# Fitting a minibinder to a Leptospiraceae DUF1564 protein

The binder covers a mixed surface on its target, a DUF1564 family protein from a Leptospiraceae bacterium: arginine-rich helices, β-strands bearing hydrophobic side chains, and a stretch near the N-terminus. All structures and outcomes here are computed, and none has experimental confirmation.

Target sequence: MKAYRSRTEARHPRNPPCRFLVPDRWKPLLDRHLKQQNTSMRRYLKRLLRMARQNPRSLPCKKRITTRYQPSKQSLQKVNFRPEGRDWGEFKTIARGCGVSMCRLFVHLMLQDKDHLKIRDAVATSIRAALREIVRFPGKKVVRILHIRQKPPDRTLDTRP

Starting binder sequence: MSEKEKLAQKILRELAHDFADALADDGDIEAELEFNGNEAVIFIYSDDFELVKKLFDKFFKGN

The 63-residue binder has two helices and two strands. Helix 1 lies against the target's helices, and strand 2 pairs with a target strand through backbone hydrogen bonds. Each round edits the current lead, initially the starting binder, and edits carry forward only when they improve on it.

## Helix packing and strand pairing

Round 1 is I11->L + F49->L + F60->Y, and the prediction is a setback. In the current lead, binder I11 rests on target R120, V123 and I127, binder F49 on target R144, and binder F60 on target A129, L146 and I148. The variant has no reliable placement. These modest edits may disturb a close fit, but none can be blamed individually.

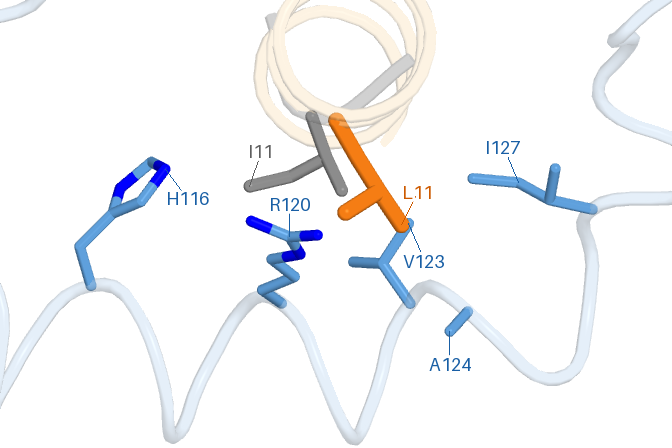
I11->L, overlaid on the earlier pose near target R120, V123 and I127, with the old side chain gray, the new one orange and target residues blue. Only one of the repeated predictions is pictured each time, with dashes for its possible hydrogen bonds; the text counts only contacts that most of the models share.

Round 2 introduces E39->A + F59->I, and the modelled interaction weakens. Binder E39, on strand 2, hydrogen-bonds to target H147 and forms a salt bridge with target R149, while binder F59 only grazes target R120. The new pose is uncertain, but alanine cannot make those polar contacts, which may contribute.

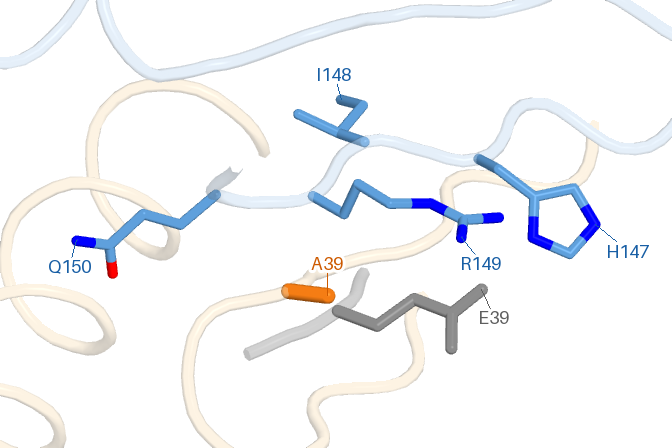
E39->A, overlaid on the earlier pose beside target H147 and R149.

In round 3, K10->T + I11->F + I42->F likely loses to the current lead on predicted binding. Binder K10 leans on target H116, and binder I42 both pairs with and packs against target L146. No dependable pose emerges; aromatic rings at binder positions 11 and 42 may crowd sites that accommodate isoleucine.

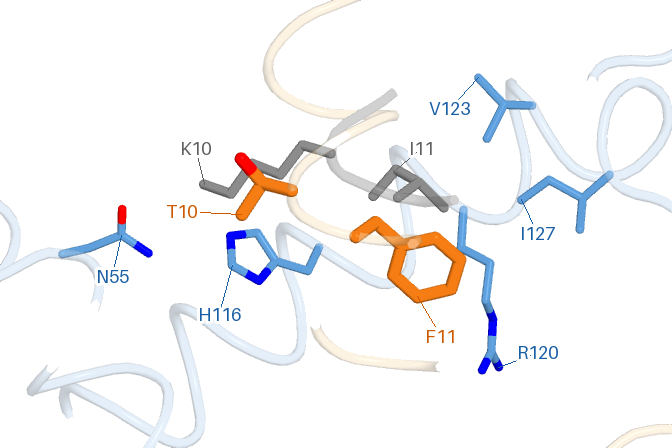
I11->F and K10->T near target H116, R120, V123 and I127.

Round 4, L33->M, is expected to come out level with the current lead. On binder strand 1, leucine merely brushes target Y4, whereas methionine packs against target S6 and pairs with its backbone. Binder D25 also gains a salt bridge to target R43. The extra contacts bring no clear benefit, and leucine stays.

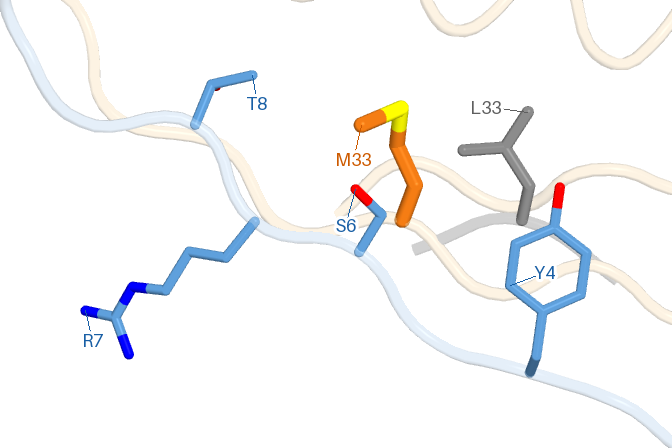
L33->M beside target Y4, S6, R7 and T8.

Round 5, L12->M + D21->Y + I42->M, shows a decline in predicted affinity. Binder L12 lies against target I148 and R149, and binder D21 forms a salt bridge with target R50. The variant cannot be placed with confidence. Removing that acid, or putting flexible methionines at packed sites, could be responsible.

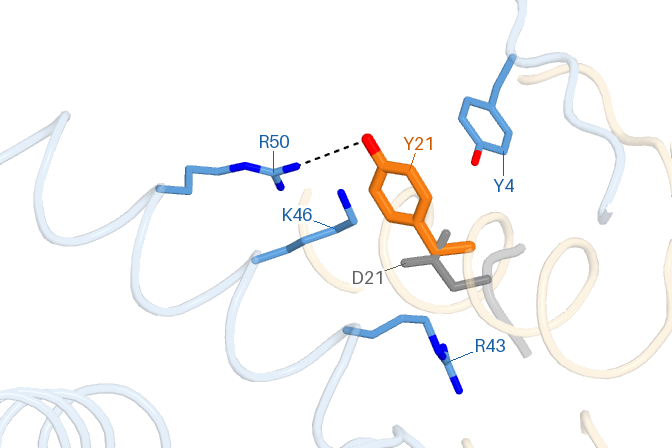
D21->Y near target R43, K46 and R50.

## The arginine patch and its surroundings

Round 6's variant, D18->E + V41->Y, is predicted to bind better and becomes the current lead. Binder D18 forms salt bridges with target R47, R50 and R120. The longer glutamate gives up R50, keeps the others and packs against R47. On binder strand 2, tyrosine takes over valine's contact with target H147. Better reach or a broader packing surface could explain the gain, but the edits are not tested separately.

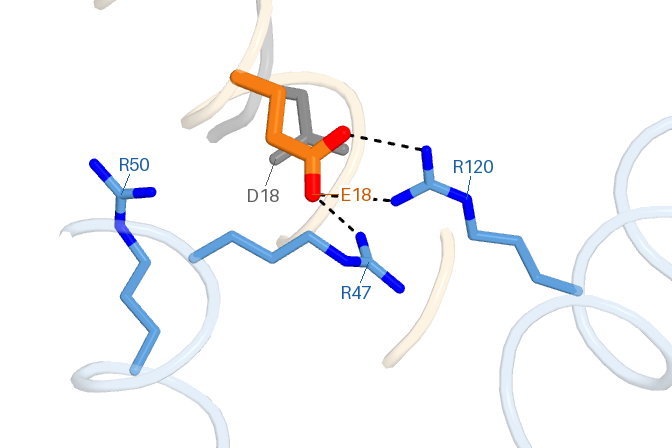
D18->E among target R47, R50 and R120.

Round 7 is E14->L + N38->D + V52->Y, computed to be a large setback. Binder E14 now forms salt bridges with target R47 and R120 and hydrogen-bonds to target H116, which a leucine side chain cannot do. Binder N38 pairs with the backbone of target Q150, and binder V52 touches target L131, where tyrosine may be too bulky. The resulting pose is unreliable.

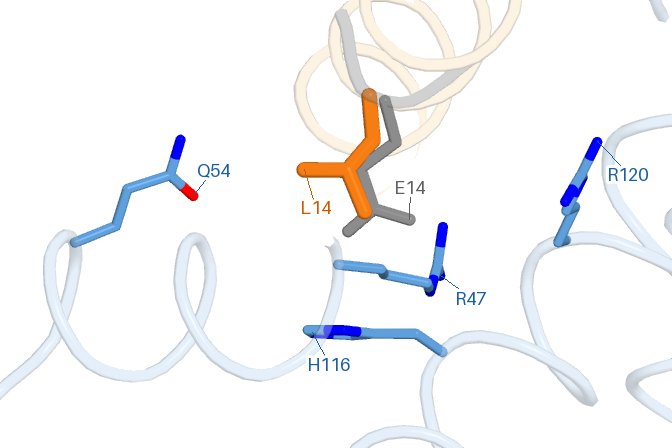
E14->L near target R47, H116 and R120.

Once round 8 introduces F35->V + F60->L, the predicted interaction weakens sharply. Binder F35 on strand 1 lies against target Y4, and binder F60 covers target A129, L146 and I148. Both rings give way to smaller side chains, plausibly leaving hydrophobic surface uncovered, though no trustworthy pose confirms this.

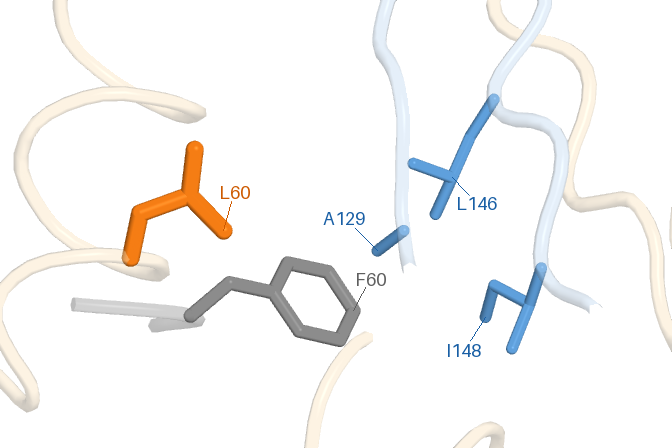
F60->L, overlaid on the earlier pose by target A129, L146 and I148.

Round 9, D28->T + A40->V, likely loses heavily on predicted binding. Binder loop residue D28 hardly reaches target R11, and binder A40 pairs with the backbone of target I148. The variant's placement is uncertain, and these contacts do not explain so large a loss. Valine may simply lack room.

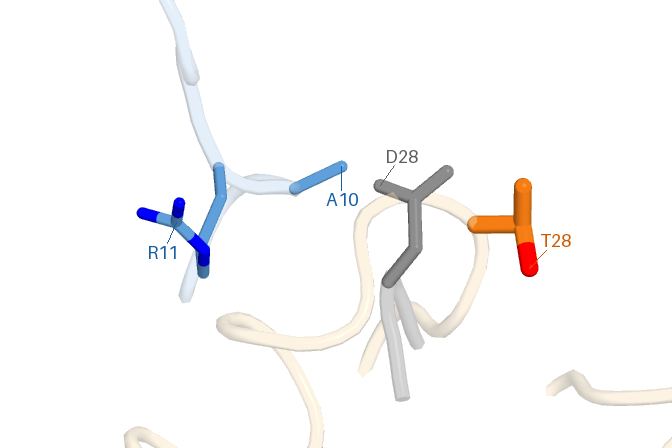
D28->T, overlaid on the earlier pose near target A10 and R11.

Round 10, H17->K + E18->K + E39->T, is expected to fall far behind the current lead. Binder H17 rests on target R50, binder E18 engages target R47 and R120, and binder E39 is only loosely in contact here. No firm pose results, but lysines facing arginines suggest charge repulsion.

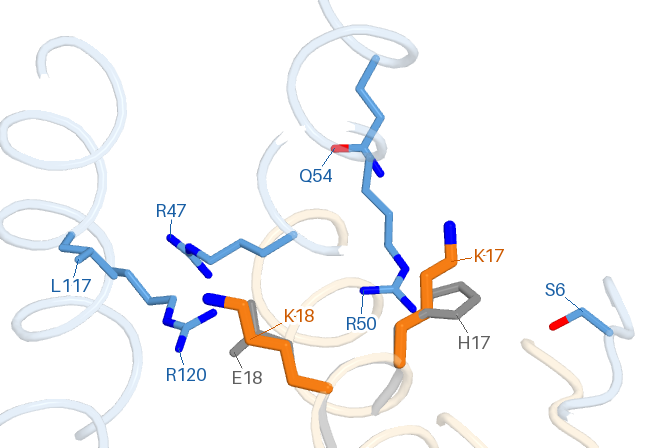
E18->K and H17->K, overlaid on the earlier pose near target R47, R50 and R120.

## Helix 2 and the target's sheet

Round 11, F56->I, improves predicted affinity and is carried forward. On binder helix 2, phenylalanine touches target A129, A130, L131 and L146, while isoleucine keeps only the leucines. Elsewhere, binder R13 and A22 gain packing on target Y4 and R43 respectively, while binder I11 and L15 lose target I127. This lone edit earns the credit, perhaps because a smaller side chain lets the binder settle differently.

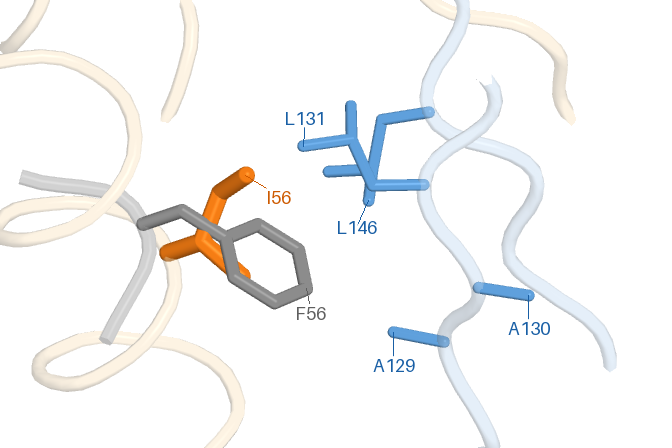
F56->I beside target A129, A130, L131 and L146.

Round 12's variant, E39->Y + F49->M + K58->T, is modelled to bind better and takes over as the current lead. Binder Y39 packs against target H147 and R149 without glutamate's hydrogen bond, so an acid is evidently not essential there. Binder M49 retains phenylalanine's contacts with target L131 and R144, and binder T58 has no steady partner. Binder D47 gains a salt bridge to target R144. Which edit helps is unresolved.

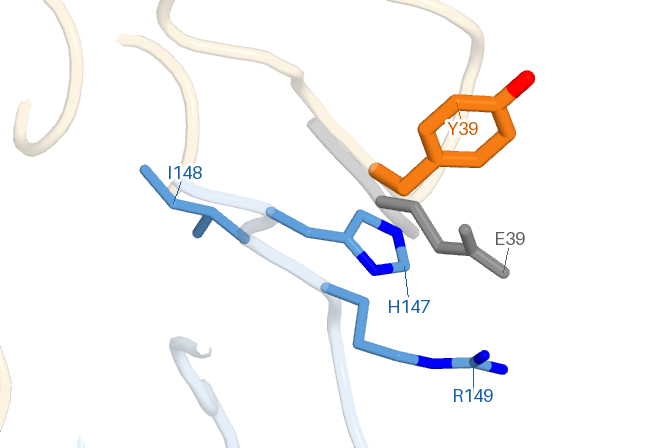
E39->Y alongside target H147, I148 and R149.

Round 13 is S46->E, a predicted setback. Binder S46, in the loop after strand 2, makes a backbone hydrogen bond to target R144. Glutamate loses it and sits near target E133. The pose shifts, and binder F19 loses its packing on target L146. Repulsion between the acids is a plausible cause: even this basic target has negative spots.

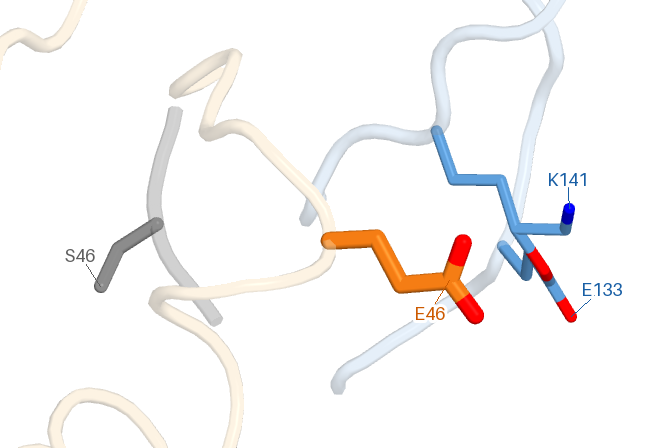
S46->E near target E133 and K141, with the old binder overlaid on the new pose.

## Helix 1 and the two strand edges

With round 14's L12->S + D21->W + F35->W, the computed interaction weakens greatly. Serine offers little to replace binder L12's packing on target I148 and R149. Tryptophan cannot keep binder D21's salt bridge to target R50, and may be oversized where binder F35 meets target Y4. Without a credible pose, these explanations remain tentative.

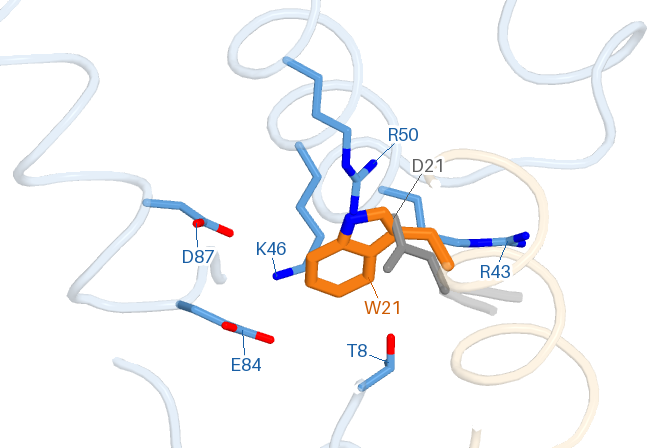
D21->W, overlaid on the earlier pose near target R43, K46 and R50.

In round 15, L12->R + E18->R + A20->Y likely loses by a wide margin on predicted binding. The binder's new arginines would face target R149 from position 12 and target R47 and R120 from position 18. Binder A20 only skims target T8. The placement is again doubtful, and repulsion is a reasonable inference, as in round 10.

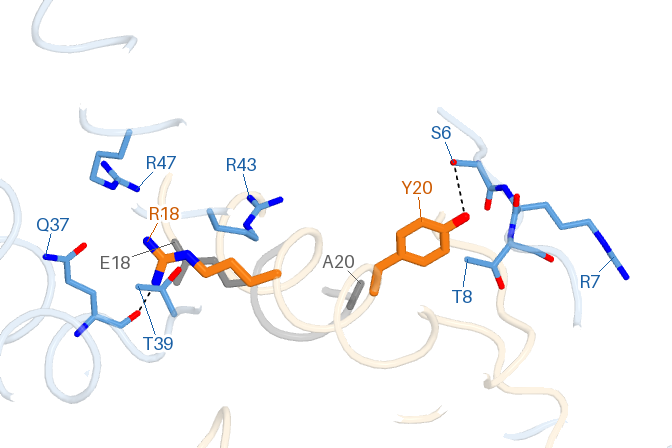
E18->R and A20->Y near target T8, R43 and R47.

Round 16, A31->F + F35->N + I56->V, is expected to finish far behind the current lead. Binder A31 and F35 pair with the backbones of target T8 and Y4 respectively. Changing their side chains may unsettle that strand, while valine at binder position 56 could underfill the space by target L131 and L146. No convincing pose distinguishes these possibilities.

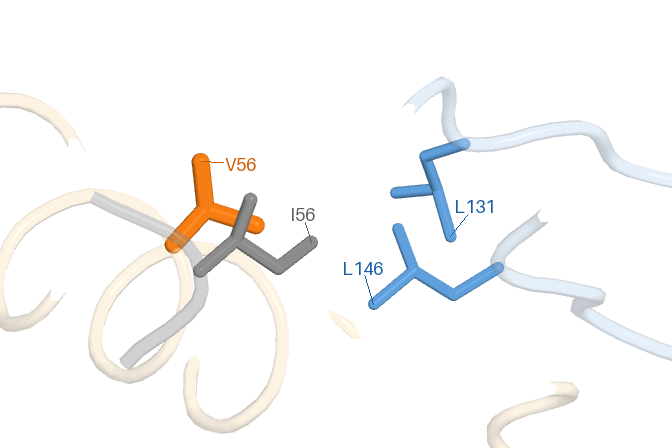
I56->V, overlaid on the earlier pose beside target L131 and L146.

Round 17, L12->Q + D47->V, shows no clear departure in predicted affinity and is not adopted. Binder Q12 keeps leucine's contact with target I148 but loses target R149, and binder V47 gives up the salt bridge to target R144. Binder I11 and L15 regain target I127, perhaps compensating. Position 12 can therefore accept a polar residue, so the earlier losses need not stem from removing its leucine.

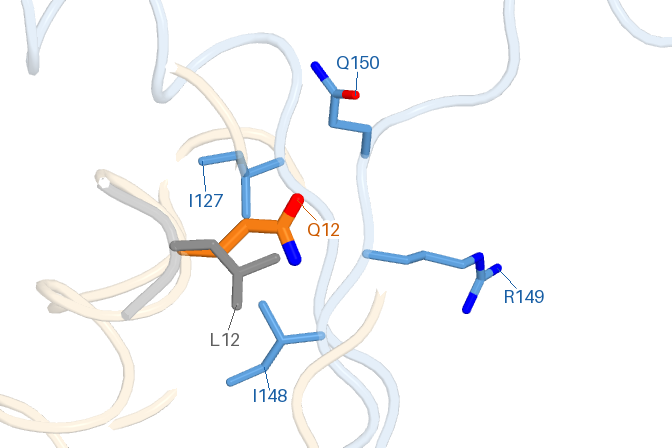
L12->Q near target I127, I148 and R149.

Round 18's variant, E30->K + N36->D + F43->I, is predicted to bind better and is kept. Binder K30 loses glutamate's salt bridge to target R7, and binder I43 largely gives up phenylalanine's packing on target I145. Binder D36 now packs against target A3, which asparagine only brushed. Elsewhere, binder I11 and L15 pick up target I127, and binder D25 gains a backbone hydrogen bond to target R11. The local changes alone do not explain the gain, which may reflect better overall seating.

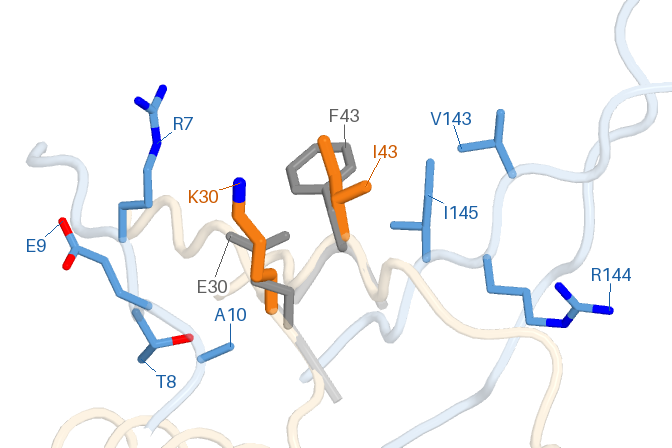
F43->I and E30->K near target R7, T8, V143 and I145.

## What this target wants from a binder

The best design comes from round 18 and is predicted to bind far better than the start, with a confidently modelled interface. It carries D18->E + E30->K + N36->D + E39->Y + V41->Y + F43->I + F49->M + F56->I + K58->T.

Final binder sequence: MSEKEKLAQKILRELAHEFADALADDGDIKAELEFDGNYAYIIIYSDDMELVKKLIDTFFKGN

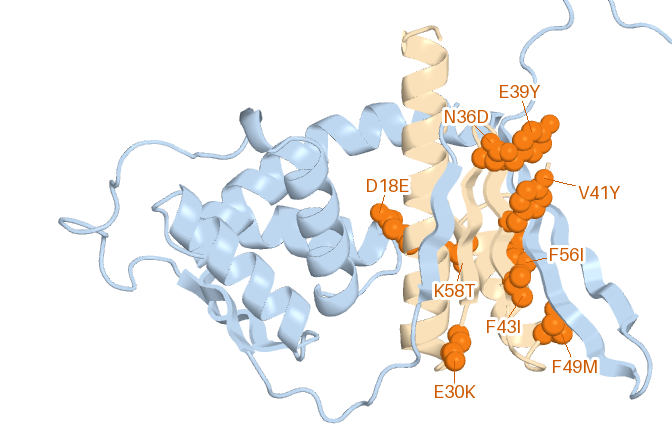
The whole final complex, with the target pale blue, the binder pale orange and side chains that differ from the start as orange spheres.

The predictions favor an acidic face on and just after helix 1: binder E14, E18, D21, D25 and D26 meet target R42, R43, R47, R50 and R120. They also favor backbone pairing on both strands, with binder A31, L33 and F35 along target T8, S6 and Y4, and binder A40, I42 and I44 along target I148, L146 and R144.

Hydrophobic side chains appear to need the right size. Binder I11 and L15 cover target I127, binder I42 and I56 meet target L146, and binder M49 rests on target L131. Phenylalanine is retained at binder positions 35 and 60, and tyrosines at 39 and 41 lie over target R149 and H147.

The predictions disfavor glutamate at binder position 46, near target E133, and prefer isoleucine to phenylalanine at 56. With less certainty, because these edits come in combinations, they advise against positive charge at binder position 18, aromatic rings at 11, 21 or 42, and replacing the phenylalanines at 35 and 60.